Shaping a nanobody against an archaeal VapC toxin

The target is an archaeal toxin of the VapC family, from a type II toxin-antitoxin system.

Target sequence: MYFIDSSIFLELYLMQDKWEDCEVLFQKIADSKLTAACSDFLIYSSIIVMETRAKEIERIKKFLVMIENLGGLRIIRPGLEEWKNATKTMKEENLDFDDALVISCMKANNIRDLISFDRHFDKVKEIRRIEPRGVL

Starting nanobody: QVQLQESGGGLVQPGGSLRLSCAASGSTSGISAMGWYRQAPGKQRELVAAIMKLLGDNYADSVKGRFTISRDNAKNTVYLQMNSLKPEDTAVYYCTAYDTELLETYWGQGTQVTVSS

Backbone model:
């Protein structure tokens, strides 16, 4: 099982350099050929970036419909214990809260593999960061 | 192997229109996404428009409302209708096709679009 961070959602939505690889990844998850998890806060934070970049309400709705149709995706809702644990990770790994919460959520759910373009995770020894091409 | 054949480029006055075509041939069964990129002299190649499988048609901000991408699946052909052309649209336009089996992007040879008085 893989955990997906917001860099993957945004790569697709904003059509960045590797957006096609992200689309193949999401198609595999939609078909249940790959199982993944993310957190509700990552979907929320991704939408905030999308709104800040451009207020394209219909495209944001299409993104949410895509998420709904990802049959192999589990959406995890961390509680306050995971949030408190994230503050410890912020200090220990020198990470922003968002990134530290990803680590906290992964640990609470026994997920070690992270699909992300964010190289800040490379310093976290208990996590293996993989780009989309590496799991396709 | 996929081959992409572009056509429809040329010289046009500001405010004019062009329609680009790109036909894909060969082993096209793995092709999921088709699109158009452009590269102006001295600039980086940029996405113009693509037909995304999961999110539909999308356009660069600079061409929204002026350009329309479309696809004829029976012909494996993608089109770019370019209206209200500006000098800033002057570039080599490249058709692309993405093969999801090979994880490879195929590129056409490019067609020159020049918008000048």

The site is mostly helical, mixing hydrophobic target residues such as L12, W19, F26 and M66 with charged ones such as E20, E23 and R59. Numbering is sequential along each chain, with no antibody scheme.

All structures and outcomes here come from computed predictions, not measured affinities. Each candidate carries replacements in the nanobody and is compared with the incumbent, the best design so far.

Q: Nanobody A50 touches target W19, L54 meets E23, F26 and M66, N58 hydrogen-bonds to R59, and Y98 to D21. What do A50D, L54M, N58S and Y98R do?

A: They are predicted to destabilize the complex severely. No reliable pose emerges, so no single replacement can be blamed. The starting design stays.

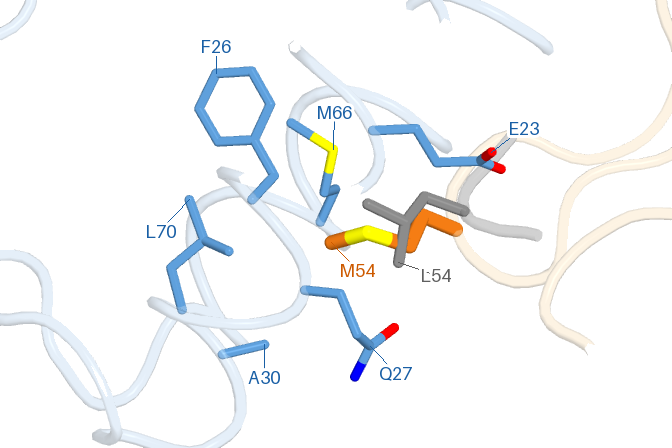
L54M near target E23, F26 and M66, with the old side chain gray, the new one orange and target residues blue. The close-ups each come from a single predicted structure, whose polar contacts are dashed; the text follows the consensus of the predictions, so the two can differ.

Q: S32 in CDR1 has no steady partner, while in CDR2, M52 rests on target L12, M15 and W19, and K53 on E23 and Q27. How do S32M, M52L and K53R fare?

A: This candidate is predicted to destabilize the complex and is dropped. M32 reaches target E23, V24 and Q27, L52 adds E23, and R53 keeps only a backbone hydrogen bond to E23. These contacts do not readily explain the loss.

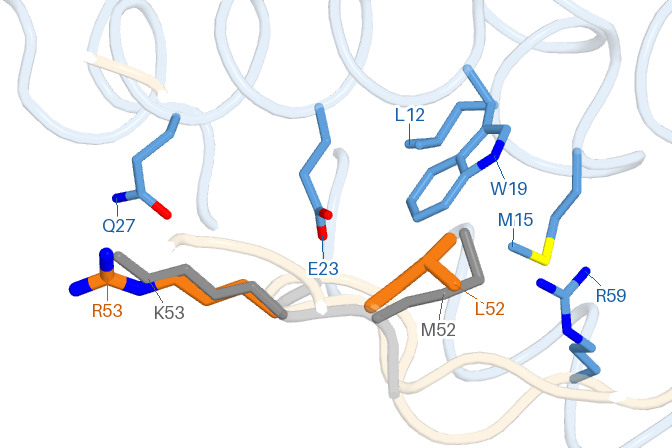
M52L and K53R near target L12, M15, W19, E23 and Q27.

Q: L55 in CDR2 nestles among target L12, Y13, K62, F63 and M66, and L103 in CDR3 meets R133 and L136. What about L55Y with L103Y?

A: Predicted stability is essentially unchanged, so the incumbent stays. Y55 loses target L12 but hydrogen-bonds to the R59 backbone, Y103 trades R133 for V24, and nanobody L54 leaves E23. Gains and losses may cancel.

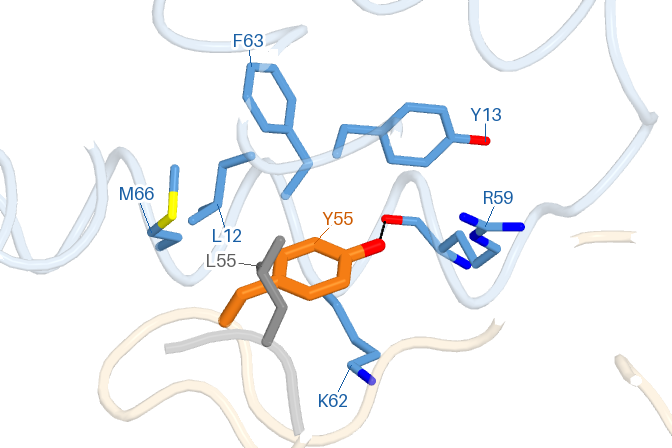
L55Y among target L12, Y13, R59, K62, F63 and M66.

Q: N58 touches target M15 and hydrogen-bonds to R59, while L103 makes a backbone hydrogen bond with R133. What follows from N58L and L103I?

A: The pair is predicted to destabilize the complex greatly and is discarded. Leucine cannot make asparagine's side-chain hydrogen bond, but without a dependable pose the cause is unknown.

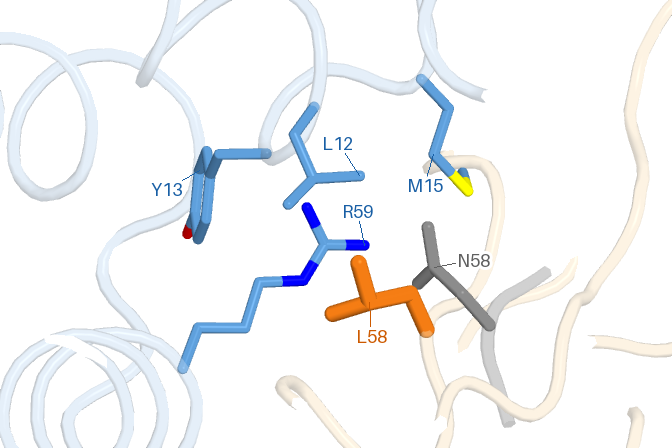
N58L near target Y13, M15 and R59.

Q: L54 lies against target E23, F26 and M66, and Y98 in CDR3 meets E20 and D21. What happens with L54F and Y98T?

A: The prediction is a less stable complex, and neither is kept. F54 extends to target Q27 and A30 but loses its backbone hydrogen bond to E23. T98 only grazes E20 and V24, probably being too short to reach D21.

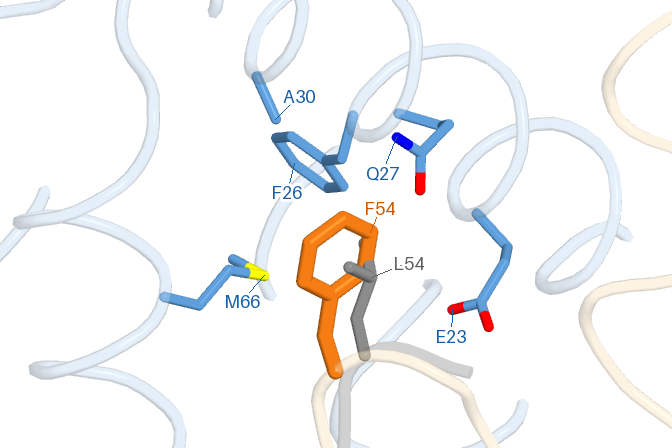
L54F near target E23, F26, Q27, A30 and M66.

Q: M52 covers target L12, M15 and W19, and N58 sits by M15 and R59. What comes of M52L with N58Y?

A: Together they are predicted to stabilize the complex, making a new incumbent. L52 keeps the same partners, and Y58 lies against target M15 and R59 without the former hydrogen bond. Nanobody Y37 and D57 gain hydrogen bonds to W19 and R59, while K53 and L54 lose theirs to E23. A broad ring may suit the long methionine and arginine side chains, though neither replacement is tested alone.

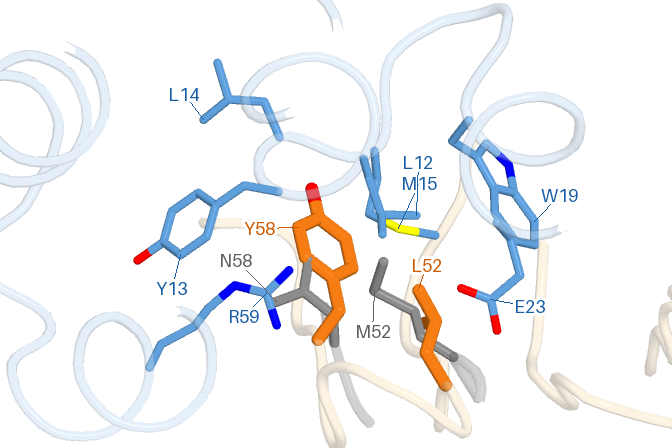
M52L and N58Y near target L12, M15, W19 and R59.

Q: K53 now touches target Q27, L55 meets L12, Y13, F63 and M66, and L103 meets V24. How do K53H, L55Y and L103Y compare?

A: They are predicted to destabilize the complex sharply, leaving no credible pose, and are dropped. Both tyrosines were tolerated earlier, so histidine or the changed background may be responsible.

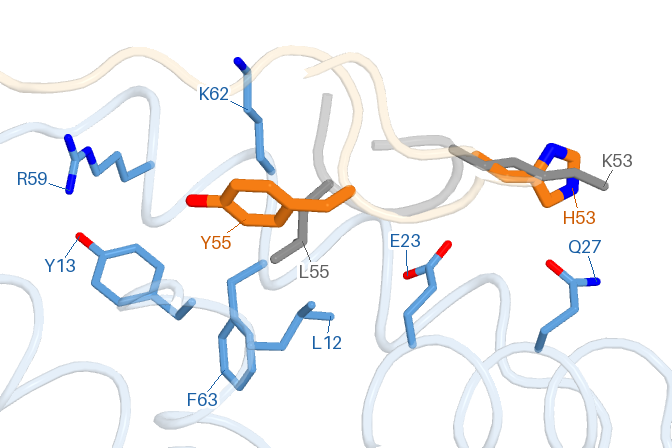
L55Y and K53H near target L12, Y13, E23, Q27 and F63.

Q: L54 touches target E23, F26 and M66, and G56, also in CDR2, brushes R59 and K62. What do L54V and G56A bring?

A: A large destabilization is predicted, and the incumbent holds. V54 trades target E23 for Q27, A56 presses on K62, and nanobody Y58 leaves R59. Valine may fill the space poorly, or the loop may need glycine's flexibility.

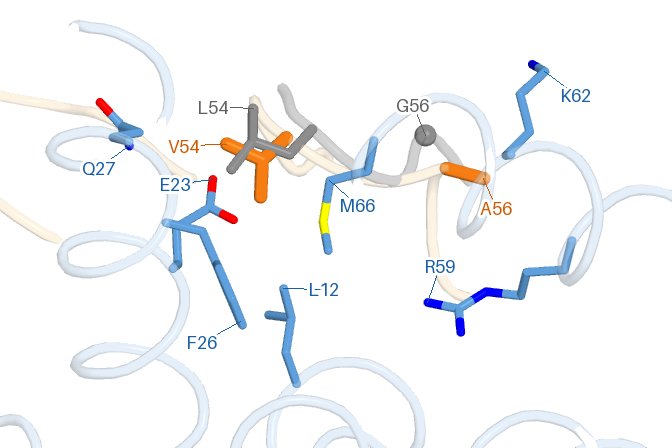
L54V and G56A near target E23, F26, R59, K62 and M66.

Q: L54 and L55 cover target L12, Y13, F26, F63 and M66, and Y58 covers M15 and R59. What of L54Y, L55N and Y58N?

A: This candidate is predicted to destabilize the complex heavily and is set aside. No trustworthy pose results, though polar asparagine is plausibly a poor match for the greasy patch around position 55.

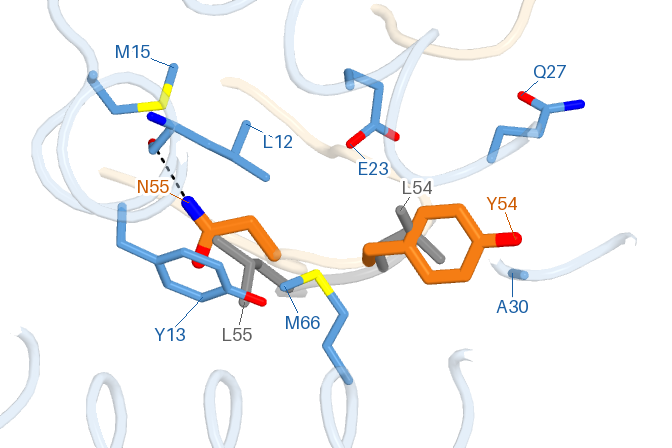
L54Y and L55N near target L12, Y13, E23 and M66.

Q: S32 touches target E23, and L52 touches L12, M15 and W19. Where do S32A and L52P lead?

A: Predicted stability stays about level, and neither is adopted. A32 has no steady partner and P52 keeps only target M15, but nanobody K53, L54 and Y98 regain hydrogen bonds to E23 and D21, perhaps compensating.

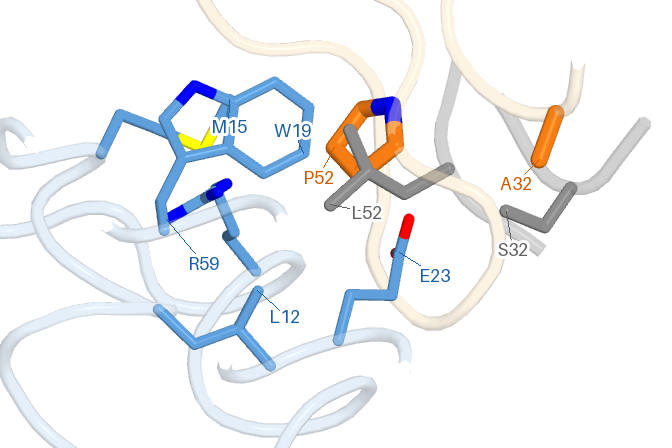
L52P and S32A near target L12, M15, W19 and E23.

Q: In CDR1, S32 touches target E23, A33 touches W19 and M34 has no steady partner, while T100 in CDR3 meets V24. What do S32M, A33S, M34V and T100E do?

A: They are predicted to stabilize the complex, and all are carried forward. M32 spans target E23, V24 and Q27, S33 and E100 keep their partners, and V34 still has none. Methionine's longer reach may help, but it made the same contacts in an earlier losing candidate, so context or the other replacements probably matter.

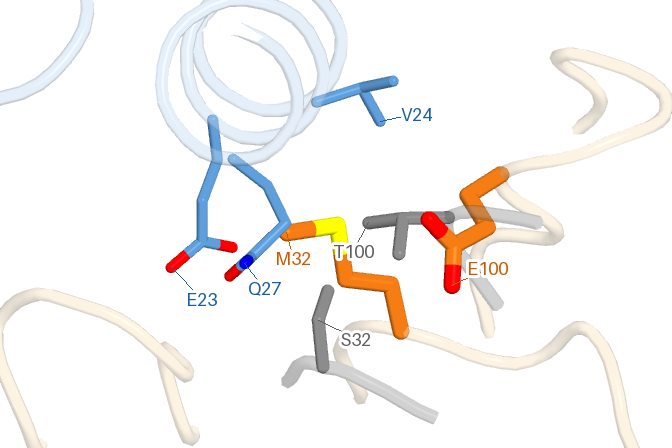
S32M and T100E near target E23, V24 and Q27.

Q: G30 in CDR1 lacks a steady partner, K53 touches target Q27 and makes a backbone hydrogen bond with E23, and T105 in CDR3 skims E20. What about G30N, K53R and T105A?

A: The modelled complex is stabilized, and this candidate becomes the incumbent. R53 keeps the bond to target E23 and adds one to Q27, while N30 and A105 make no lasting contact. The added bond, absent when arginine appeared before, may contribute, though the effect is not isolated.

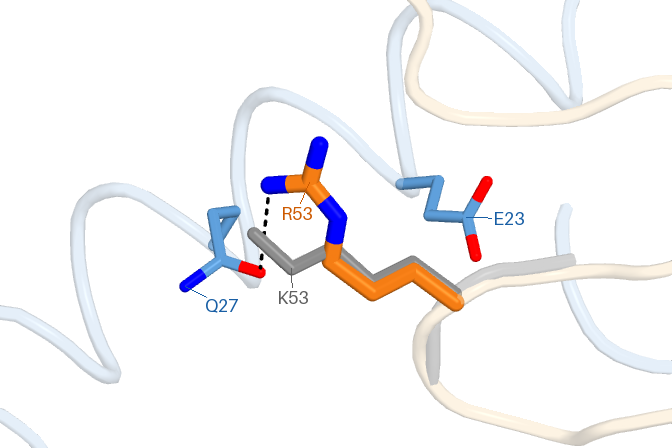
K53R beside target E23 and Q27.

Q: L52 meets target M15, W19 and E23, L55 meets L12, Y13, R59, F63 and M66, and Y58 meets M15 and R59. How do L52I, L55F and Y58V fare?

A: They are predicted to destabilize the complex drastically and are rejected. I52 loses target M15, F55 exchanges R59 and F63 for K62, V58 loses R59, and nanobody L54 leaves E23. All three remain hydrophobic, suggesting that shape matters too.

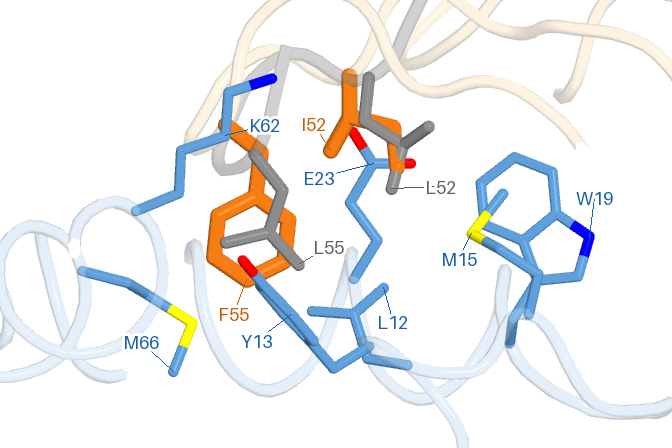
L55F and L52I near target L12, Y13, M15, W19 and M66.

Q: L55 fills its hydrophobic patch, and Y98 touches target E20 and V24 and hydrogen-bonds to D21. What results from L55F with Y98D?

A: The pair is predicted to destabilize the complex, so the incumbent remains. F55 loses target L12 and M66, and nanobody R53 and L54 lose their backbone bonds to E23. D98 brings negative charge close to target E20 and E23, a likely source of repulsion.

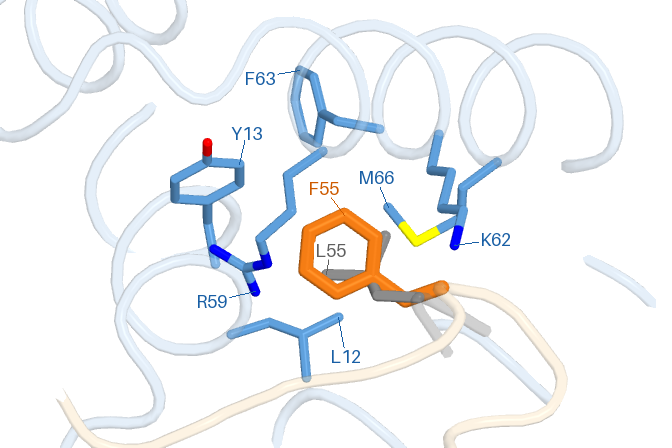
L55F among target L12, Y13, R59, K62, F63 and M66.

Q: L52 touches target M15, W19 and E23, R53 bonds to E23 and Q27, and L103 meets V24, R133 and L136. What do L52D, R53M and L103H yield?

A: A far less stable complex is predicted, and none is retained. There is no convincing pose to inspect, but aspartate between hydrophobic residues and target E23 could be costly.

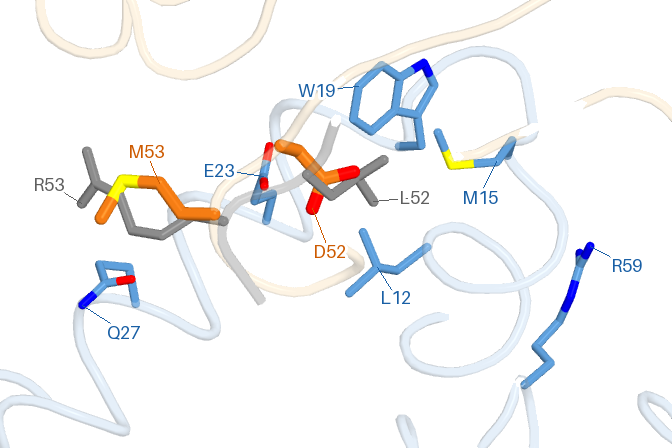
L52D and R53M near target M15, W19, E23 and Q27.

Q: E101 and E104 in CDR3 have no steady target partners. What is the effect of E101V and E104I?

A: Stability is predicted to remain much the same, and the incumbent stays. Neither new side chain engages the target, which probably explains the indifference.

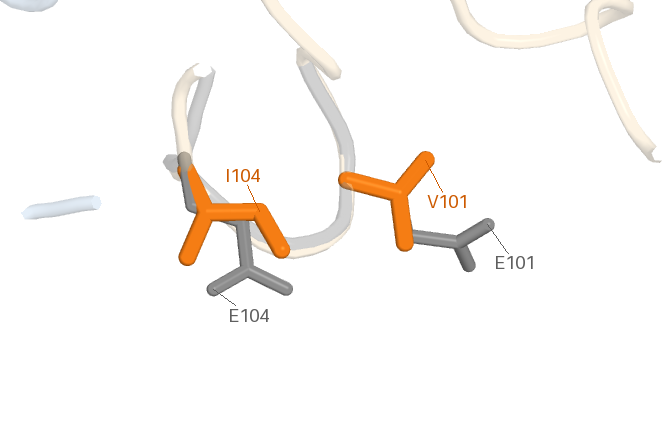
E101V and E104I, with no target residue close enough to draw.

Q: D57 in CDR2 makes a backbone hydrogen bond with target R59, Y58 touches M15 and R59, and L103 meets V24, R133 and L136. What about D57N, Y58I and L103N?

A: They are predicted to destabilize the complex strongly and are dropped. Both N57 and I58 lose target R59, while N103 keeps L136 and the backbone bond to R133 but leaves V24. Releasing R59 and thinning the CDR3 packing may both hurt.

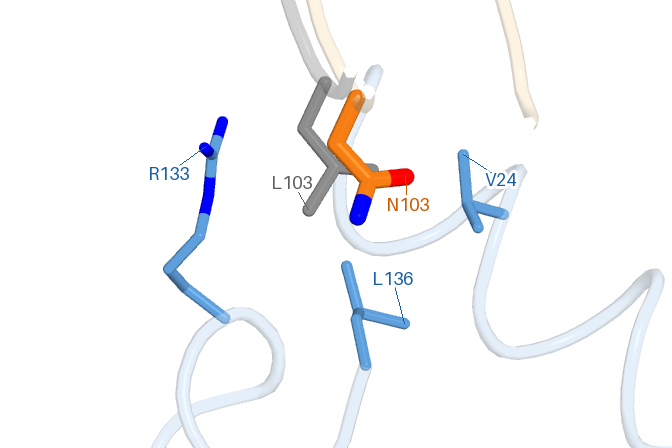
L103N near target V24, R133 and L136.

The best design overall carries G30N, S32M, A33S, M34V, M52L, K53R, N58Y, T100E and T105A, and is predicted to form a far more stable complex than the start.

Final nanobody: QVQLQESGGGLVQPGGSLRLSCAASGSTSNIMSVGWYRQAPGKQRELVAAILRLLGDYYADSVKGRFTISRDNAKNTVYLQMNSLKPEDTAVYYCTAYDEELLEAYWGQGTQVTVSS

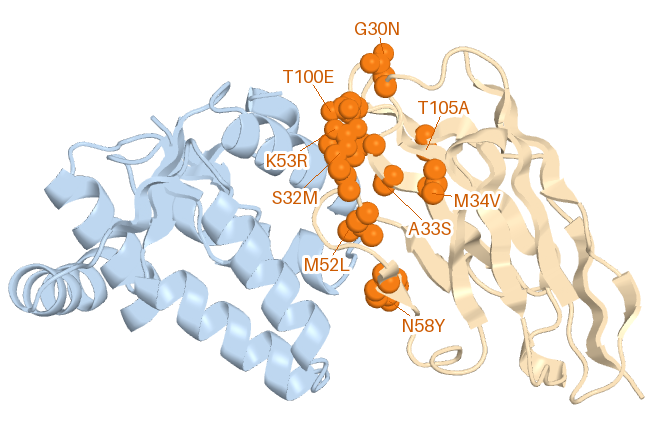
The final complex, with the target pale blue, the nanobody pale orange and side chains differing from the start as orange spheres.

The predictions favor an interface centred on CDR2: leucines at 52, 54 and 55 over the hydrophobic stretch including target L12, Y13, W19, F26, F63 and M66, arginine at 53 bonding to Q27, and tyrosine at 58 against M15 and R59. Around these, nanobody M32 spans target E23, V24 and Q27, Y98 hydrogen-bonds to D21, L103 covers V24, R133 and L136, and framework K64 forms a salt bridge with E56.

They disfavor candidates that replace L54 or G56, put phenylalanine at 55, shrink Y58, or place aspartate at 52 or 98 near the target's acidic residues. Since replacements always come in groups, these preferences remain inferences about each position.